# Mutating a nanobody against a Bacillaceae calcium-binding protein

The target is a calcium-binding protein from Bacillaceae, possibly a single domain of it, and the binder is a nanobody. Both chains are numbered sequentially, without antibody numbering.

Target: MLNITKDLTDEFDIGRNWISIIQESVTFPFKAEVGDWQEWGSPVQEGDQVKVHRIDDFYDNLYGLIVNTRLGRKKYHLPLVDLEPIDLSKEQAAVIDDYKVWFSNR

Starting nanobody: EVQLVESGGGQVETGGSLRLSCQASGSLSSLLFVAWFRQRPGKEREFVATIQIADGSTTYGSSVKGRFTISRDNAKSTVYLQMNSLKPEDTAVYYCYAFERFSVSWGQGTQVTVSS

Predicted complex (target, then binder):
Amino acid sequence: MLNITKDLTDEFDIGRNWISIIQESVTFPFKAEVGDWQEWGSPVQEGDQVKVHRIDDFYDNLYGLIVNTRLGRKKYHLPLVDLEPIDLSKEQAAVIDDYKVWFSNR
Amino acid sequence: EVQLVESGGGQVETGGSLRLSCQASGSLSSLLFVAWFRQRPGKEREFVATIQIADGSTTYGSSVKGRFTISRDNAKSTVYLQMNSLKPEDTAVYYCYAFERFSVSWGQGTQVTVSS
């Protein structure tokens, strides 16, 4: 796990720092699969493959980082925690996993 | 996509108060959360406050907690930011942000200037 929170005390400062780390460490765009999404009639369903183009420049304490994605020709903004990367290297995917672990325990 | 229009910005003396408004083009009930952010000159955008629409719960950035209050009026489709005990450090462009499932919207920003 990256030691990105060692000298930071504000959740929102830590969340913004994650944006920088992911942007520097992960190749964009990348493909991801949508995780367990239970809402009936949603235009984005569990198992859909989206292309993740970038992270919005902010952090929300309930939904975390929001990413800009495409499903075919449609654009969707989705929480990064709801996505599973499928074409990143092991090292890059580990950065996303580290973020998710931090967000889960924040 | 929901449209957001901010208003209420302006110039105020240290210790003063302002109330910002963010009016949404549709019902607030279609949104997951509404938040306020600010950007000081030369600084990165900073979280100020958020309100979760489903349960009304609120969260504040540490620099504004106790001085700012986020609230809403569902009938007017409007979210407010009441800013009290203003300091020169609060000088910034304030932005309203809404997350509607699968889509985000930003307002145009409103300038707040706190004079010494």

The target's site includes helix residues F12, R16 and D82, strand residues I66 and Y76 to P79, and loops bearing Q38, E39, P43 and D56 to Y63. Every structure and binding outcome here is computed; nothing has been measured.

Each design is compared with the parent sequence, the best so far, and replaces it only if predicted affinity improves. Mutations are always in the nanobody.

## F33S + F99Y + F102T

CDR1's F33 touches target D60 and Y63. In CDR3, F99 meets target Y63, I66 and H77, and F102 covers a patch including P43, Y76 and L78. What happens when all three gain hydroxyl-bearing replacements?

Predicted affinity rises, and all three carry forward. S33 hydrogen-bonds to target D60, Y99 adds a bond to the target's H77 backbone, and T102 keeps its predecessor's backbone bond to H77. The new bonds may outweigh lost packing, though no mutation is isolated.

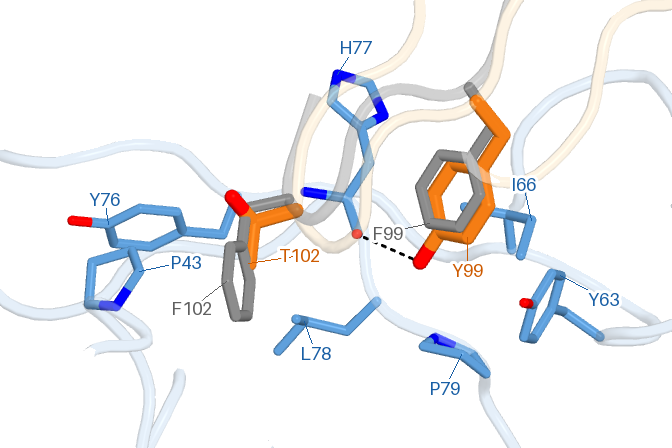
F102T and F99Y near target Y63, Y76 and H77, with old side chains gray, new ones orange and target residues blue. Throughout, dashed lines are the polar contacts of just the one model drawn; the text goes by what most predictions agree on, which may be fewer bonds.

## Y99D + T102R

Y99 lies against target Y63, I66 and H77, and T102 against V44, Y76 and L78. How do charges fare at these CDR3 positions?

Predicted affinity falls sharply, and no reliable binding arrangement emerges. Charges may suit these largely nonpolar surfaces poorly.

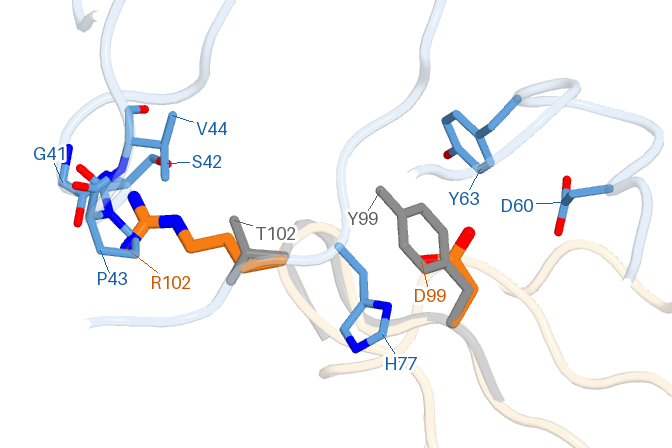
T102R and Y99D, laid onto the parent's pose, near target V44, Y63 and H77.

## L32S + T102P

CDR1's L32 rests on target Y63, while T102 bonds backbone to backbone with target H77. What do serine and proline bring?

The design is predicted to bind much more tightly and becomes the parent sequence. S32 keeps target Y63 and hydrogen-bonds to D60; P102 keeps the backbone bond and meets target P43 and Y76. The nanobody shifts, bringing S33 onto target F58, while its E44 loses both a salt bridge to target R16 and an unfavorable approach to D57. The added bond and a stiffer CDR3 could each contribute.

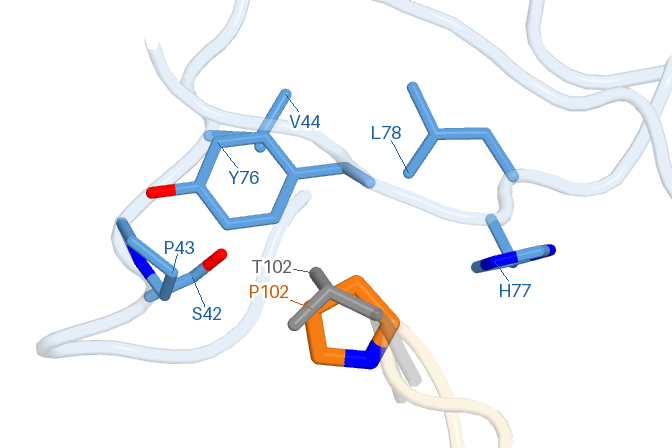
T102P beside target P43, Y76 and H77.

## T59P

T59 in CDR2 leans on target F12. Does proline here change anything?

Predicted affinity is much higher, and P59 joins the parent sequence. It still touches target F12, but now the nanobody's F47 reaches target F58, and its Q52 contacts target D60 and bonds to the Y59 backbone. Proline restricts its own backbone, which probably positions these neighbors better.

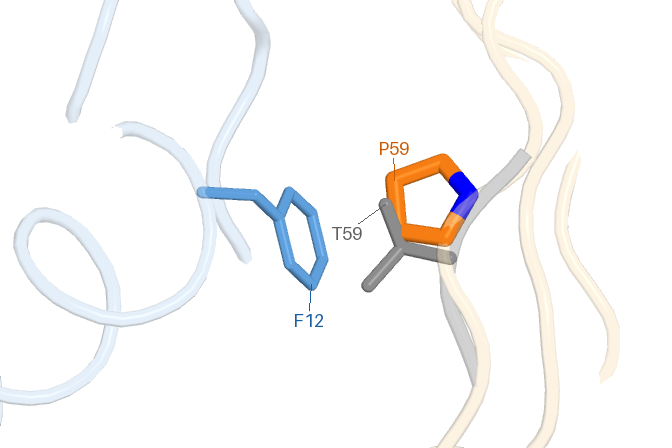
T59P against target F12.

## S33F + A35G

CDR1's S33 and A35 both touch target F58, and S33 bonds to target D60. What follows from enlarging one and shrinking the other?

Predicted affinity drops steeply. F33 touches both target residues without the hydrogen bond, and G35 makes no consistent contact. The nanobody shifts: S32 loses its bond to target D60, and F47 and T50 leave target F58. Either mutation could be disturbing a close fit.

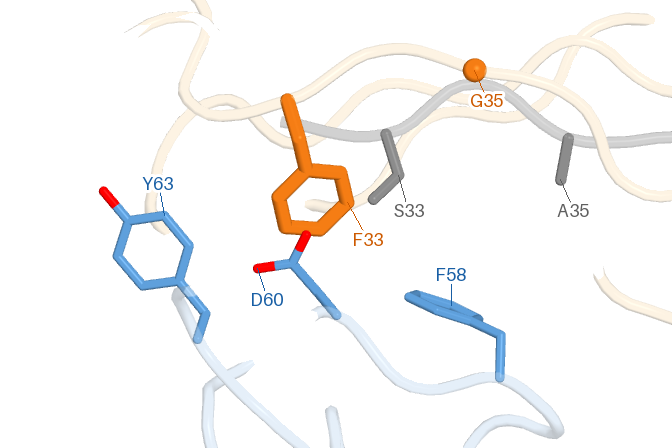
S33F and A35G near target F58, D60 and Y63.

## P102Q

P102 contacts target Y76 and the H77 backbone. How does a flexible, polar glutamine compare?

It is predicted to bind worse. Q102 keeps the backbone bond, hydrogen-bonds to target S42 and touches V44 and L78, but leaves Y76. Proline's rigidity may be worth more than these additions.

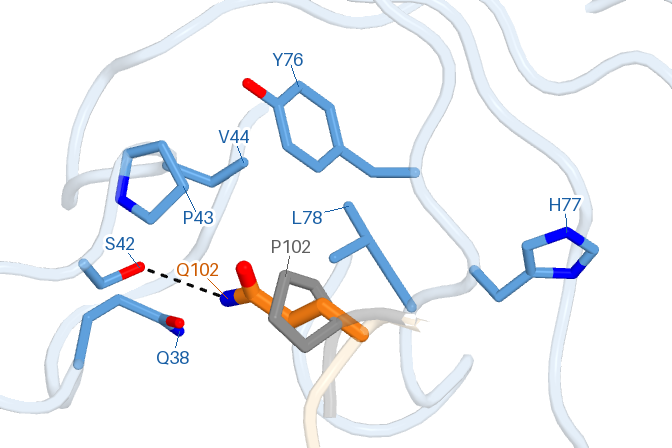
P102Q among target S42, V44, Y76 and L78.

## T50D

CDR2's T50 touches target F12 and F58. What does aspartate do between these rings?

Predicted affinity falls. D50 keeps only target F58, the nanobody's A35 loses that ring, and Q52 loses its bond to the target's Y59 backbone. A carboxylate is probably costly to bury among aromatics.

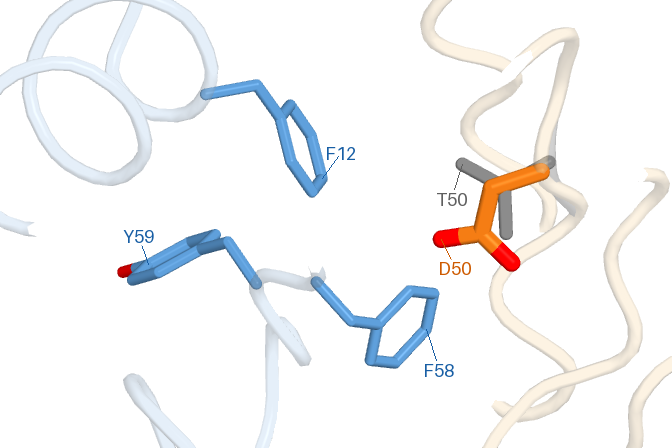
T50D near target F12, F58 and Y59.

## S57G

S57 in CDR2 only grazes target N61. Does removing its side chain matter?

Predicted affinity is essentially unchanged, so the parent sequence stays. G57 just brushes target L8, suggesting that this serine contributes little.

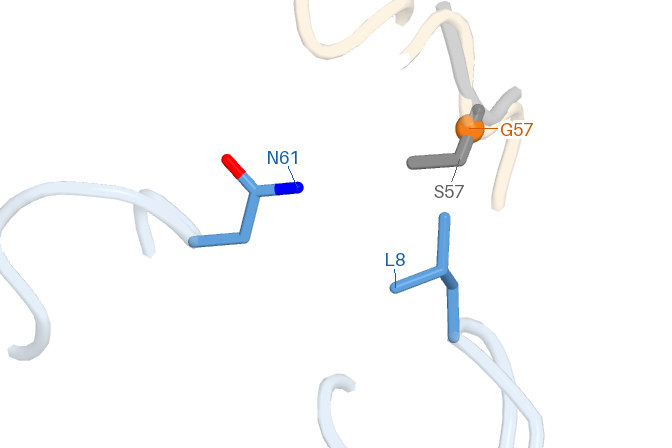
S57G near target L8 and N61.

## S32A + S57A + Y99I

S32 bonds to target D60, S57 skims target N61, and Y99 bonds to the target's H77 backbone. What if all three become nonpolar?

The design is predicted to bind far more weakly, with no dependable pose. Since S57 seems dispensable, the losses at positions 32 and 99 are likelier causes.

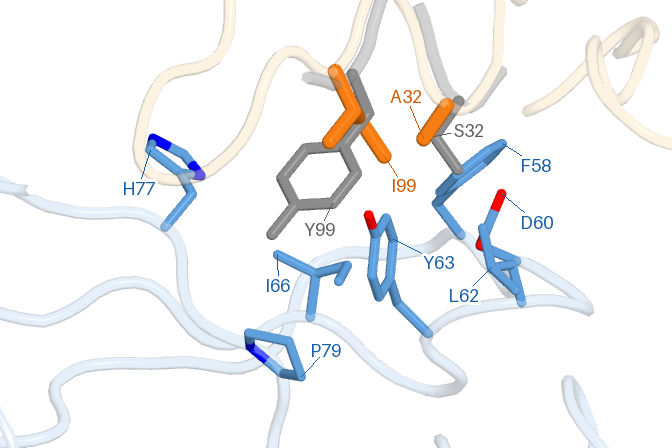
Y99I and S32A near target D60, Y63 and H77.

## S33W + P102I

S33 sits against target F58 and D60, and P102 against target Y76. What comes of larger hydrophobic residues?

Predicted affinity is much lower, and the model finds no convincing complex. Tryptophan may crowd CDR1 while isoleucine loosens CDR3, but no contacts are available to confirm this.

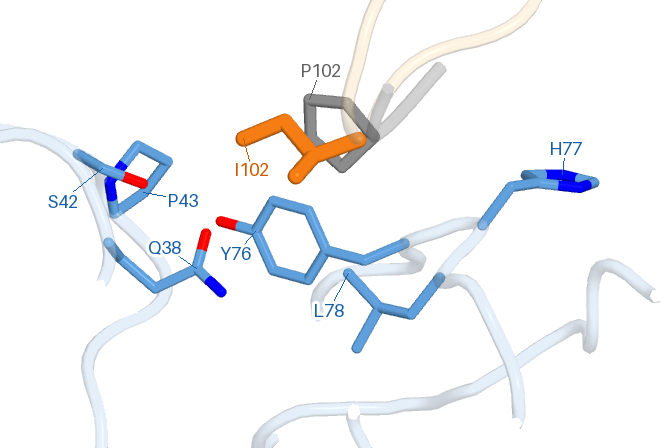
P102I near target P43, Y76 and H77.

## Y99G

Y99 spans target Y63, I66 and H77. What is the effect of glycine alone?

Predicted affinity plummets, and the nanobody has no well-defined placement. This single mutation suggests that the tyrosine anchors the interface, although glycine's flexibility may also hurt.

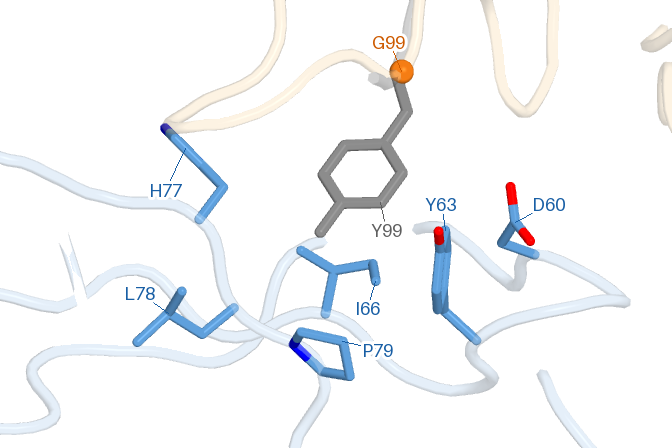
Y99G, laid onto the parent's pose, near target Y63, I66 and H77.

## S32G + P59R

S32 contacts target D60 and Y63, and P59 contacts target F12. How do glycine and arginine perform?

The pair is predicted to bind far worse. R59 keeps target F12 and forms a salt bridge with E11, but G32 gives up the serine's contacts, and Q52 loses its bond to the target's Y59 backbone. The salt bridge apparently cannot offset these losses.

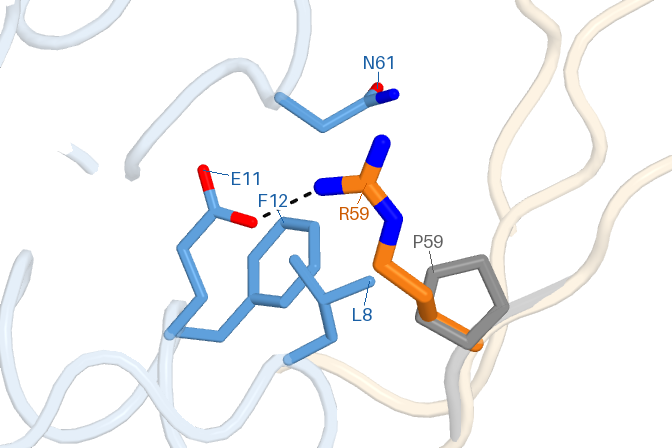
P59R near target E11 and F12, with the old binder laid onto the new pose.

## Y99F + P102F

Y99 and P102 both bond to the target's H77 backbone. What happens when each reverts to phenylalanine?

Predicted affinity is lower. F99 still meets target Y63 and I66 but lacks the hydroxyl that bonded to H77. F102 keeps its backbone bond and trades target Y76 for S42, P43 and L78. The missing hydroxyl or the missing proline could be responsible.

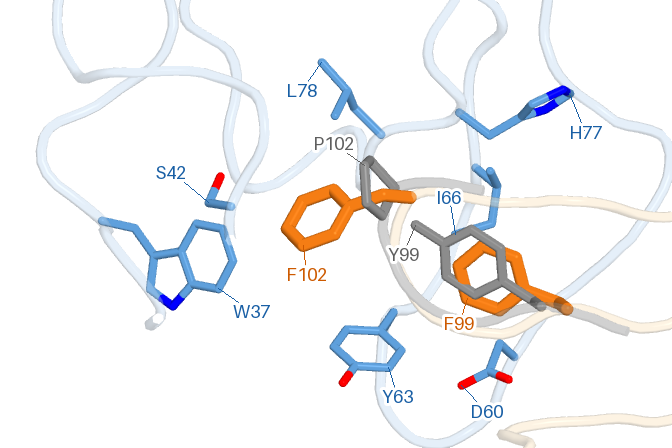
Y99F and P102F near target Y63, I66, H77 and L78.

## Y97F + P102E + V104W

In CDR3, Y97 touches target F58, while P102 and V104 contact target H77. How does this triple replacement fare?

Predicted affinity falls a long way. F97 keeps target F58, and W104 reaches target D56 and I66 as well as H77. E102 bonds to target S42 but loses Y76 and the H77 backbone bond, a plausible cause that is not tested separately.

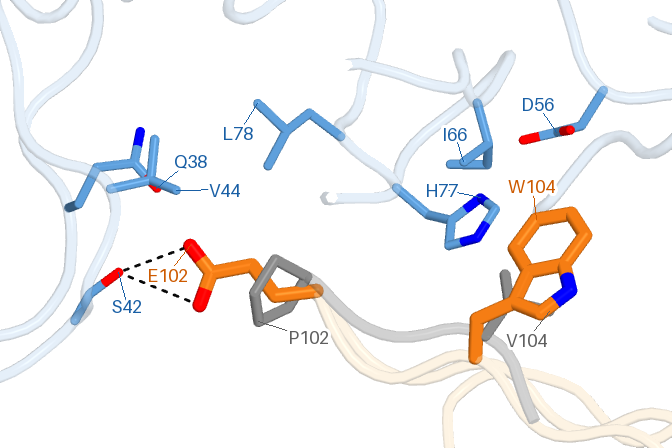
P102E and V104W near target S42, D56, I66 and H77.

## Y99T

Y99 reaches the target's H77 backbone with its hydroxyl. What if threonine supplies the hydroxyl instead?

The design is predicted to bind much more weakly. T99 bonds to target D60 and touches F58 and I66, abandoning Y63 and H77. The nanobody's R101 also loses its salt bridge to target D82. Tyrosine's ring and reach seem to matter along with its hydroxyl.

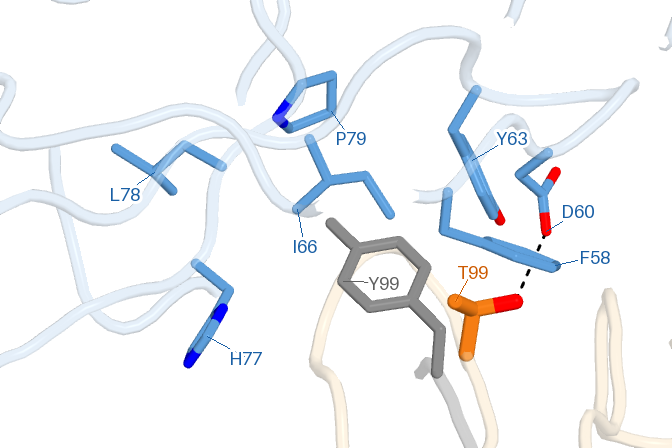
Y99T among target F58, D60, I66 and H77.

## A35L + P102Y

A35 touches target F58, and P102 touches target Y76. What does extra bulk at both positions do?

Predicted affinity declines. L35 keeps target F58, and Y99 and V104 gain it, but S33, F47 and T50 lose it, suggesting that leucine rearranges the fit. Y102 exchanges target Y76 for S42, P43, V44 and L78, and may share the blame.

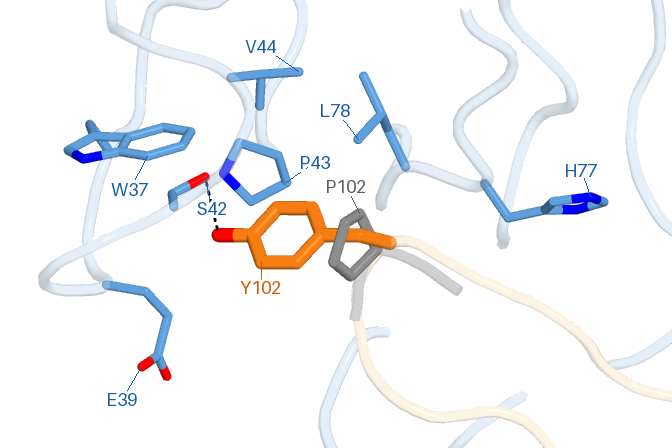
P102Y near target S42, P43, V44 and L78.

## Q52L

CDR2's Q52 touches target D60 and bonds to the backbone at Y59 and N61. How does similarly sized leucine compare?

Predicted affinity is far lower. L52 merely rests on target N61; the nanobody's D55 also loses its bond to N61, and F47 leaves target F58. Glutamine's amide probably holds CDR2 against this loop in a way a hydrocarbon cannot.

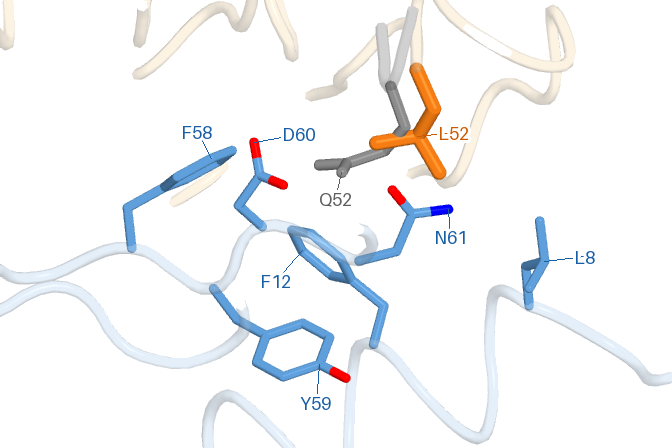
Q52L beside target Y59, D60 and N61.

## Q52L + S57L + R101K

Q52 bonds to the target's loop backbone, S57 grazes target N61, and CDR3's R101 touches target Y63 and P79 while pairing with D82. What results from changing them together?

The design is predicted to bind worse, though less drastically than with Q52L alone. L52 again lacks the backbone bonds, but L57 packs against target L8, and K101 keeps arginine's contacts while bonding to target Q38. Either addition may partly compensate.

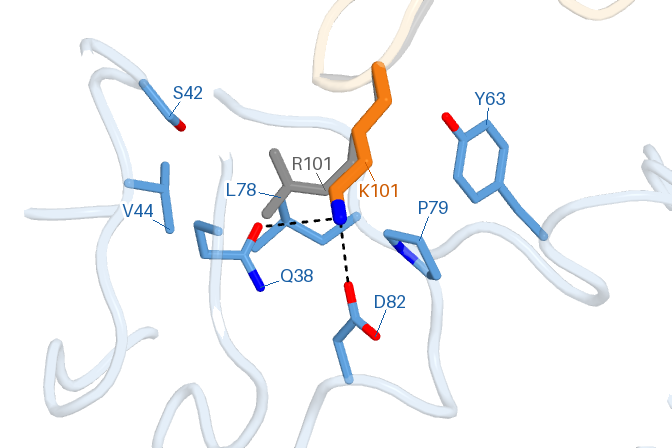
R101K near target Q38, Y63, P79 and D82.

## S33A + Y99L + R101H

S33 bonds to target D60, Y99 to target H77, and R101 pairs with target D82. What do alanine, leucine and histidine make of these positions?

Predicted affinity drops greatly. All these polar links disappear, although A33 still touches target F58, L99 touches D60 and I66, and H101 touches Y63 and P79. Packing alone appears insufficient, but the individual costs are unknown.

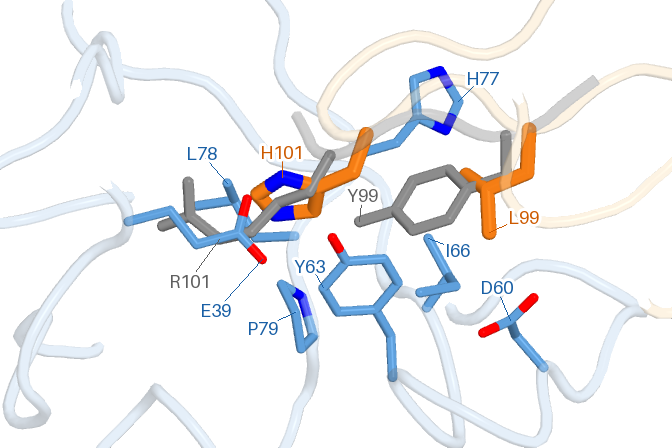
R101H and Y99L near target D60, Y63, I66 and P79.

## What this target wants

The best design carries L32S + F33S + T59P + F99Y + F102P. It has a confidently modelled interface and is predicted to bind far better than the starting nanobody.

Final sequence: EVQLVESGGGQVETGGSLRLSCQASGSLSSLSSVAWFRQRPGKEREFVATIQIADGSTPYGSSVKGRFTISRDNAKSTVYLQMNSLKPEDTAVYYCYAYERPSVSWGQGTQVTVSS

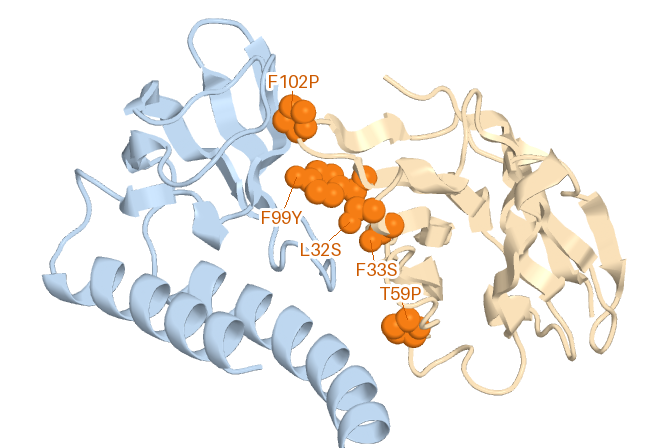
The final complex, with the target pale blue, the nanobody pale orange and side chains that differ from the start as orange spheres.

The predictions favor precise hydrogen bonds set among aromatic contacts. In the nanobody, tyrosine at 99 covers target Y63 and I66 and reaches the H77 backbone, while glutamine at 52 holds the backbone at target Y59 and N61. Single mutations support both choices. Serines at 32 and 33 suit target D60, and a positive residue at 101 suits target D82, though these are tested only in combinations.

Proline is favored at 59, against target F12, and at 102, beside target Y76 and H77, probably for its rigidity. Target F58 is best served by compact A35 and T50 together with aromatic F37, F47 and Y97. Position 57 appears tolerant.

The predictions argue against charge at 50, bulk at 33 or 35, and replacing Y99, Q52 or either proline, even when the replacement makes new contacts.